# Side chains at the interface of a minibinder and a DinB family protein

The target was a DinB family protein from Actinomycetes.

Target sequence: MAHTSFERVAAVTTSHSERDVLEAFLDHFRETIANSLDGLDEQQARTRLVPSLTTPIGLVGHCTADERSWFQLVVEGRPEAELSGPRSSQDASWLVPDDTSVADVLAAYRTTCAESREIAARFDLDHEFAYEDGRFTLRWIYVHMIEELARHAGHADILREQITSG

Its binding site combined helices, short strands and loops, with a cluster of aromatic residues flanked by charged ones. The starting binder was a helical miniprotein of 80 residues.

Starting binder sequence: MSLEEEFEALYKEARKLFKKLGDNEEAYAAINTVQYYRFRHDSSDLRGTPEAWRQLISVARSAIRELRKLLKEQKKEEKS

Predicted structure:
């Protein structure tokens, strides 16, 4: 089956809508992160091959926290106590409890991404959000999220290669 | 004081200086720079290491220097 997000990226190569282009790339990398656990069992997804906390499942957890930090905390202005989970700045964003399955992590990620889309839909790309005196447009947030997810997709690719080639 | 506590103190100082400047584009650039480096740190495989904290401390000190420079220029303009 063809990936819908990949086809959407191909469909926007001549688009005059900056928003459509940004959303297509963002959704593509969201799906790339979600697919990064394909074919890994529960032990493989938790394999630590580097000194940091980074594991395949932890990358998805951290990307979920990235969604919460930018869209729930910054864009929506939701109080920290009302976030759906850890922020990206916390070690907890990387640590997936042993009793939380790959399927659970993916469900949470997809649900959080859907909520991010609903939140972002209420604002123009030029809308400015404040965070601790800094200012960020939705456009900047979109580009930053694309950058972060692309980096983490690359990390996930290398970890997966190492795990599945042994 | 840990390196993380040192960074947090410098970040608070930068924000205090920023608030004295108000609506100033260069002041926003200084604050946003510290925040962007912090966002990159939080996603880095080296996050939490002494080397990473020292980089953040250096960035925060550079921002403080810029903010203090802007405040001095603001005071000179207010006196002229």
């Amino acid at each position: 089956m063809a990936h819908t997000s990949f086809e959407r990226v191909a469909a926007v190569t001549t688009s005059h809508s900056e928003r459509d282009v940004l959303e297509a790339f963002l959704d593509h990398f969201r799906e790339t992160i979600a697919n990064s656990l394909d074919g890994l069992d529960e032990q493989q997804a938790r394999t630590r091959l580097v000194p940091s906390l980074t594991t395949p499942i932890g990358l998805v957890g951290h990307c979920t926290a990235d969604e919460r930090s930018w869209f729930q905390l910054v864009v929506e202005g939701r109080p920290e106590a009302e976030l759906s989970g850890p922020r990206s700045s916390q070690d907890a964003s990387w640590l997936v409890p042993d009793d939380t399955s790959v399927a659970d992590v993916l469900a949470a990620y997809r649900t959080t991404c859907a909520e991010s889309r609903e939140i972002a839909a209420r604002f123009d790309l030029d809308h400015e959000f404040a965070y601790e005196d800094g200012r960020f447009t939705l456009r900047w947030i979109y580009v930053h999220m694309i950058e972060e997810l692309a980096r983490h997709a690359g990390h996930a690719d290398i970890l997966r290669e190492q795990i599945t080639s042994g | 004081m840990s390196l993380e506590e040192e960074f947090e103190a410098l970040y608070k100082e930068a924000r205090k200086l920023f608030k004295k400047l108000g609506d100033n584009e260069e002041a926003y650039a200084a604050i946003n720079t510290v925040q962007y480096y912090r966002f990159r740190h939080d996603s880095s495989d080296l996050r939490g290491t002494p080397e990473a904290w020292r980089q953040l401390i250096s960035v925060a000190r550079s921002a403080i220097r810029e903010l203090r420079k802007l405040l001095k220029e603001q005071k000179k303009e207010e006196k002229s």

All structures and binding outcomes described here were predicted from modeled complexes, not measured.

In the starting model, the binder's first helix faced an acidic target loop containing E132 and D133. The second helix ran past the target's aromatic W70, Y131, F136 and W140 and its charged E147, E148 and R151, and the binder loop that followed reached target W94. Each candidate was made from the best design so far, called the parent, and compared with it. Mutations always refer to the binder.

## Y28F

In the presence of Y28F, predicted binding to the target appeared diminished. Binder Y28, on the second helix, had rested against target R135. Phenylalanine kept the ring and removed only the hydroxyl, which suggested that a polar tip was useful beside that arginine. The candidate could not be placed reliably on the target, however, so the reason stayed uncertain. The parent was kept.

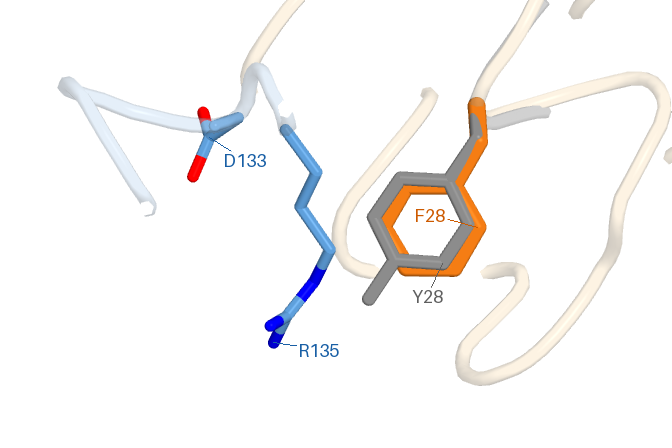
Y28F is shown with target D133 and R135, with the old side chain in gray, the new one in orange and target residues in blue. Only one of the repeated predictions is pictured each time, with dashes for its possible hydrogen bonds; the text follows the consensus of the predictions, so the two can differ.

## F39L

Computationally, the binder carrying F39L bound much less favorably than the parent. Binder F39, on the second helix, had nestled among target W70, Y131, F136 and W140. Leucine, though hydrophobic, probably could not replace a broad, flat ring in that aromatic cluster. No dependable model of the complex emerged to check this, and F39 stayed.

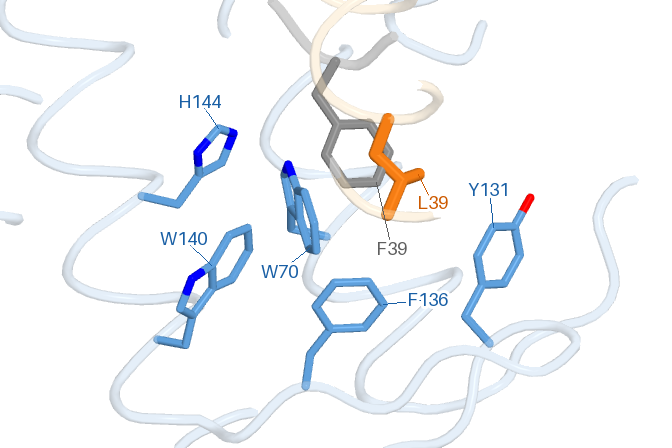
F39L is shown among target W70, Y131, F136, W140 and H144.

## R40M

The predicted effect of R40M was weaker binding. Binder R40, on the second helix, had formed salt bridges with target E147 and E148, despite lying near the positive target R151. Methionine offered length without charge, so losing a polar partner for the glutamates may have outweighed any relief from repulsion. Its placement on the target was uncertain, and the mutation was dropped.

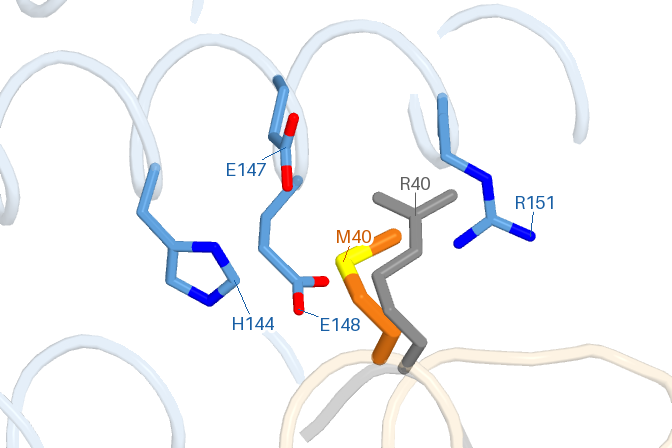
R40M is shown with target H144, E147, E148 and R151.

## D45P

The D45P variant was predicted to bind more strongly. In the binder loop after the second helix, D45 had only grazed target S52, whereas proline lay against target H155. Binder S43 also gained a hydrogen bond to target H152. Proline's ring supplied nonpolar surface and restricted the backbone, either of which may have helped seat the loop. This candidate became the parent.

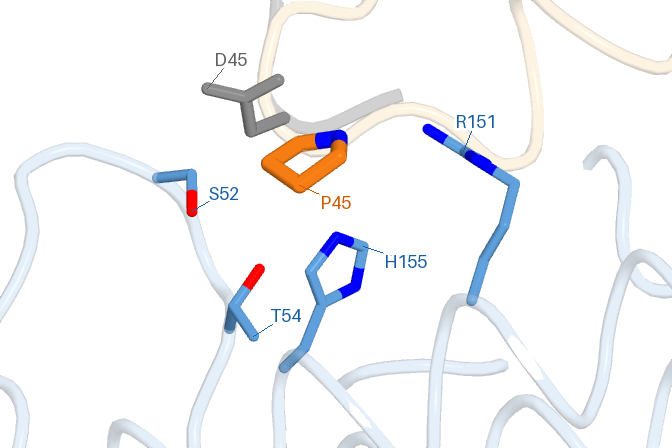
D45P is shown with target S52, T54, R151 and H155.

## Y11E

With Y11E present, modeled binding appeared greatly diminished. Binder Y11, on the first helix, had made a hydrogen bond to target E132. Glutamate removed the donor and presumably brought a repelling negative charge toward the acidic loop, although the new complex was too uncertain to show this. Y11 was retained.

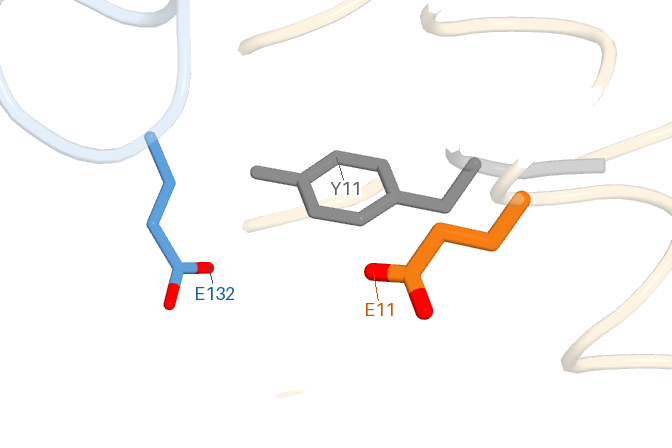
Y11E is shown beside target E132.

## F39I

In the calculations, the binder carrying F39I bound far less favorably than the parent. Isoleucine still touched target W70 and F136 but no longer reached Y131 or W140, and the hydrogen bond from binder S43 to target H152 disappeared. As with leucine, a smaller aliphatic side chain seemed a poor substitute for the ring. The parent was unchanged.

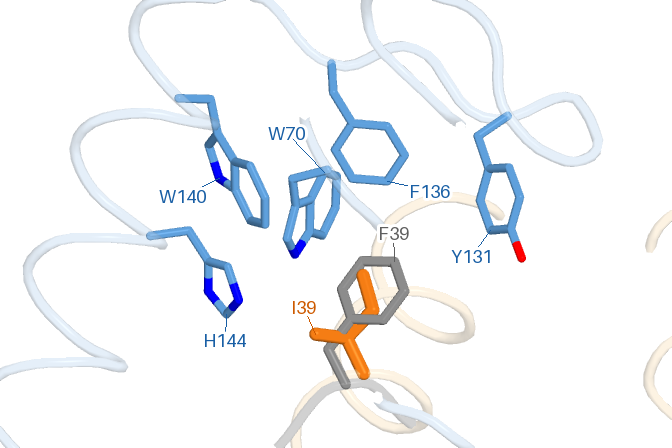
F39I is shown among target W70, Y131, F136, W140 and H144.

## F18K

The expected effect of F18K was much stronger binding. Binder F18, on the first helix, had leaned on target D133, while the lysine hardly reached it. Elsewhere, binder Y28 gained contact with target G134. These small changes did not explain so large a gain, though a positive charge plausibly suited the acidic loop better than a hydrophobic ring did. F18K joined D45P in the parent.

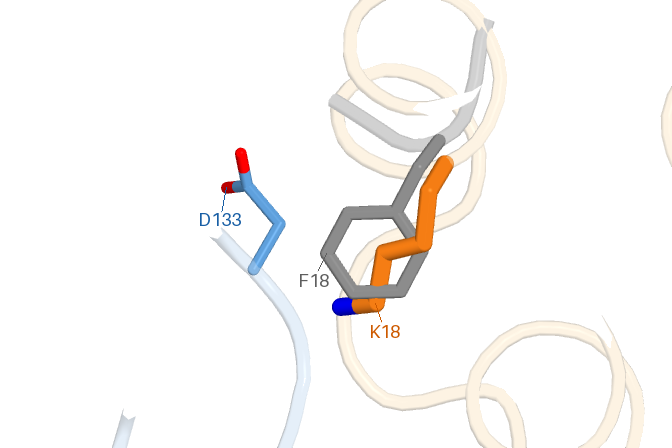
F18K is shown beside target D133.

## S43F/P45H

The S43F/P45H variant was predicted to bind less strongly. Binder S43, late in the second helix, had hydrogen-bonded to target E148. Phenylalanine instead pressed against target H62, D66, S88, H144 and E148, and binder R40 lost its salt bridge to target E147. In the binder loop, histidine gave up proline's contact with target H155 and merely brushed target S52 and T54.

Covering acidic groups with a nonpolar ring may have cost more than the added contact returned, but neither mutation was tested alone. Both were dropped.

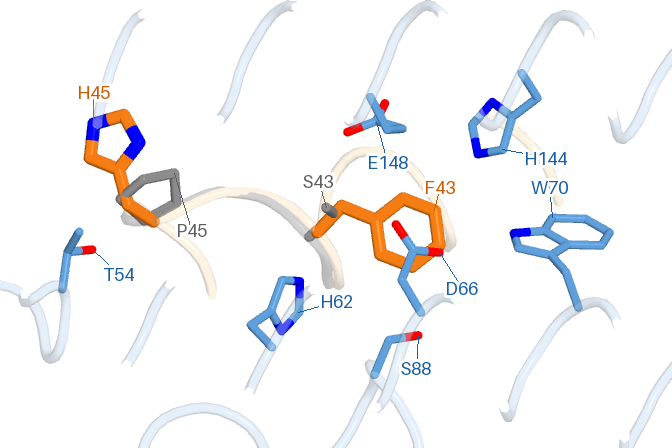
S43F/P45H is shown with target T54, H62, D66, W70, S88, H144 and E148.

## R15K

In the presence of R15K, computed binding appeared sharply diminished. Binder R15, on the first helix, had lain along target E132 and D133, hydrogen-bonding to the backbone of the former and forming a salt bridge with the latter. Lysine contacted only target E132, moving the salt bridge there, and binder Y11 lost its packing against that residue. Charge alone seemed insufficient, probably because arginine's branched guanidinium group could engage backbone and side chain together. R15 stayed.

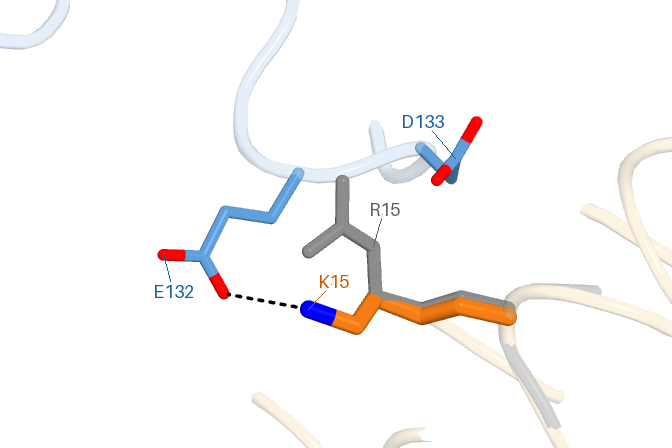
R15K is shown with target E132 and D133.

## R40Q

Computationally, the binder carrying R40Q bound comparably to the parent. Glutamine exchanged the salt bridges to target E147 and E148 for hydrogen bonds to target E147 and R151. Binder E25 lost its salt bridge to target R135, and binder Y36 its contact with target H144. The new bonds and the removal of a like charge near target R151 may have offset these losses. The parent was kept.

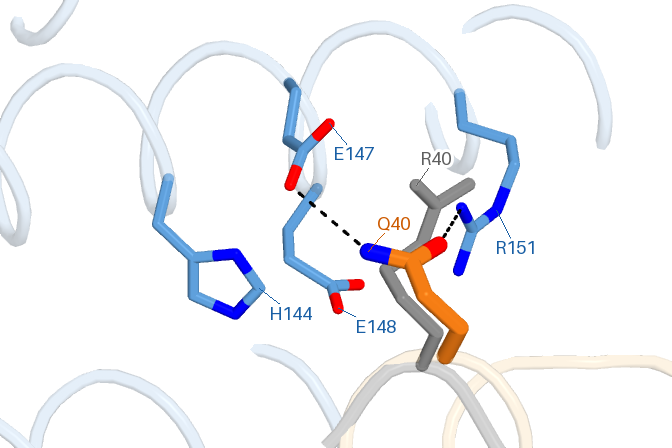
R40Q is shown with target H144, E147, E148 and R151.

## R40K

The predicted effect of R40K was neither stronger nor weaker binding. Lysine preserved the salt bridges to target E147 and E148 and remained near target R151, although binder E25 again lost its pairing with target R135. Taken with the methionine and glutamine candidates, this suggested that the position needed a polar end, but not necessarily arginine's. The parent retained R40.

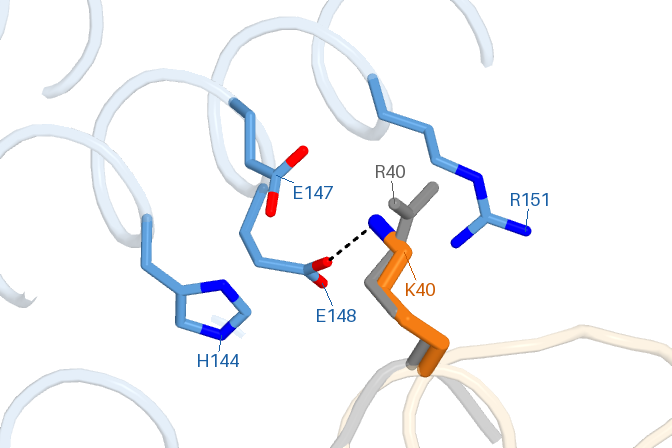
R40K is shown with target H144, E147, E148 and R151.

## F39Y/D42M

The F39Y/D42M variant was expected to bind far less strongly. Tyrosine kept only W70 among the ring's former target partners, while methionine, a turn further along the second helix, touched target S89 just as aspartate had. Binder R38 gained a salt bridge to target E132, but packing was lost between binder Y11 and target E132, and between binder N32 and target F136. The added hydroxyl may have fitted the aromatic cluster poorly, though a contribution from D42M could not be excluded. Neither was carried forward.

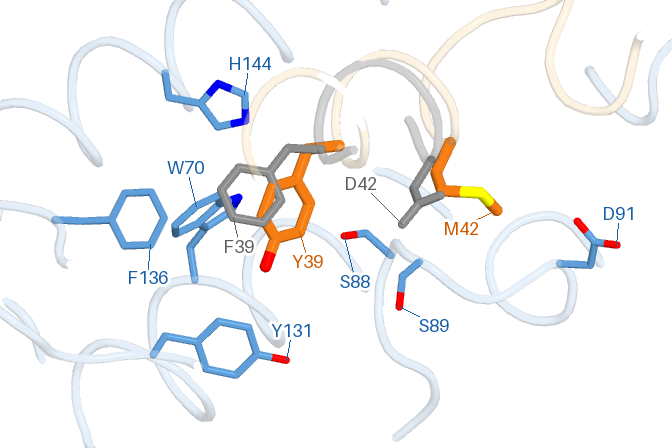
F39Y/D42M is shown with target W70, S88, S89, D91, Y131, F136 and H144.

## I31T

With I31T present, predicted binding appeared greatly diminished. Binder I31, on the second helix, had only skimmed target E132, D133 and G134, and threonine made no consistent contact. Binder R40 gained contact with target R151, but the first helix lost ground: binder Y11 and K19 stopped packing against target E132 and D133, respectively, and binder R15 lost its hydrogen bond to the target backbone. Isoleucine may therefore have helped position its neighbors, and it was retained.

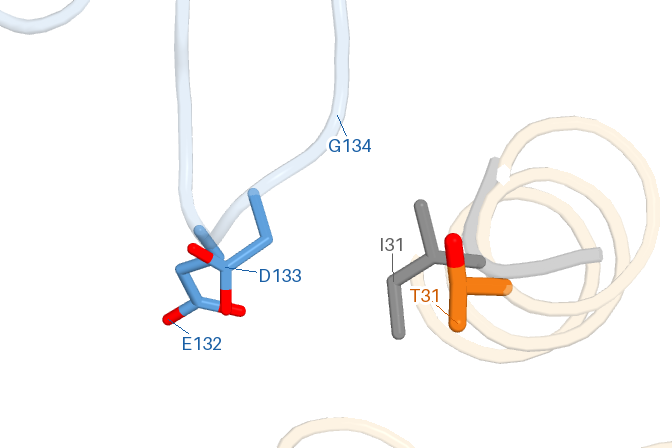
I31T is shown with target E132, D133 and G134.

## F39H

In the models, the binder carrying F39H bound much less favorably than the parent. Histidine touched target W70 and H144 and hydrogen-bonded to the latter, but lost target Y131, F136 and W140. A smaller, more polar ring apparently could not make up for that lost packing with a hydrogen bond. F39 again stayed.

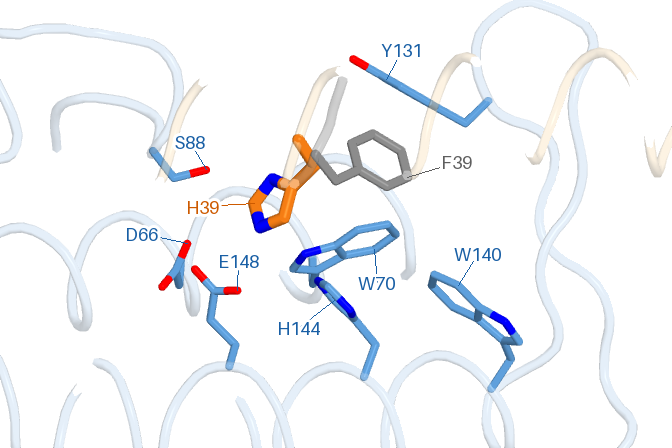
F39H is shown with target D66, W70, S88, Y131, W140, H144 and E148.

## K19R/P45L

The computed effect of K19R/P45L was stronger binding. On the first helix, arginine kept lysine's packing and salt bridge with target D133. In the binder loop, leucine preserved the contact with target H155 and also reached target T54, to which binder R47 gained a hydrogen bond. The visible gains lay in the loop, but neither mutation was isolated, so the credit could not be divided. Both were carried forward.

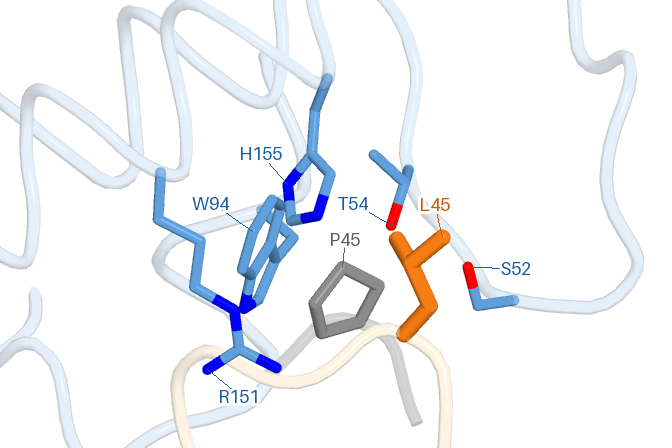
P45L is shown with target S52, T54, W94, R151 and H155.

## The design carrying F18K/K19R/P45L

The best design overall carried F18K/K19R/P45L, amounting to F18K/K19R/D45L relative to the starting binder, and was predicted to bind far more strongly than that starting point. Its interface was modeled with confidence.

Final binder sequence: MSLEEEFEALYKEARKLKRKLGDNEEAYAAINTVQYYRFRHDSSLLRGTPEAWRQLISVARSAIRELRKLLKEQKKEEKS

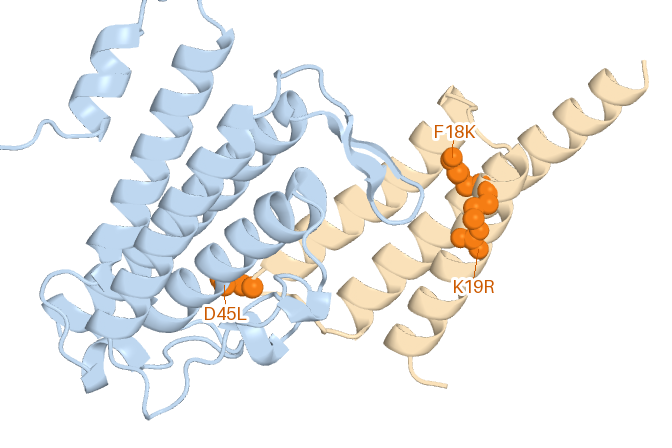
The whole final complex is shown with the target in pale blue, the binder in pale orange and the side chains that differ from the start as orange spheres.

## What the predictions favored for this target

At the target's aromatic cluster, the predictions favored phenylalanine at binder position 39. Leucine, isoleucine and histidine all fared far worse, as did tyrosine paired with D42M. Binder N32, Q35 and Y36 added packing and hydrogen bonds nearby, though they were never varied.

Around the target's acidic E132 and D133, the models favored hydrogen-bond donors and positive charge on the binder: tyrosine at 11, arginine specifically at 15, lysine over phenylalanine at 18, and a basic residue at 19. They also preferred binder Y28 to phenylalanine and I31 to threonine, despite the isoleucine's slight contact.

Facing target E147, E148 and R151, binder position 40 accepted arginine, lysine or glutamine. Near target T54 and H155, binder position 45 did best with a nonpolar residue, either proline or, alongside K19R, leucine. The choices to avoid were an acid at binder position 11, a nonpolar side chain at 40, the S43F/P45H combination, and seemingly conservative replacements for binder R15 or F39.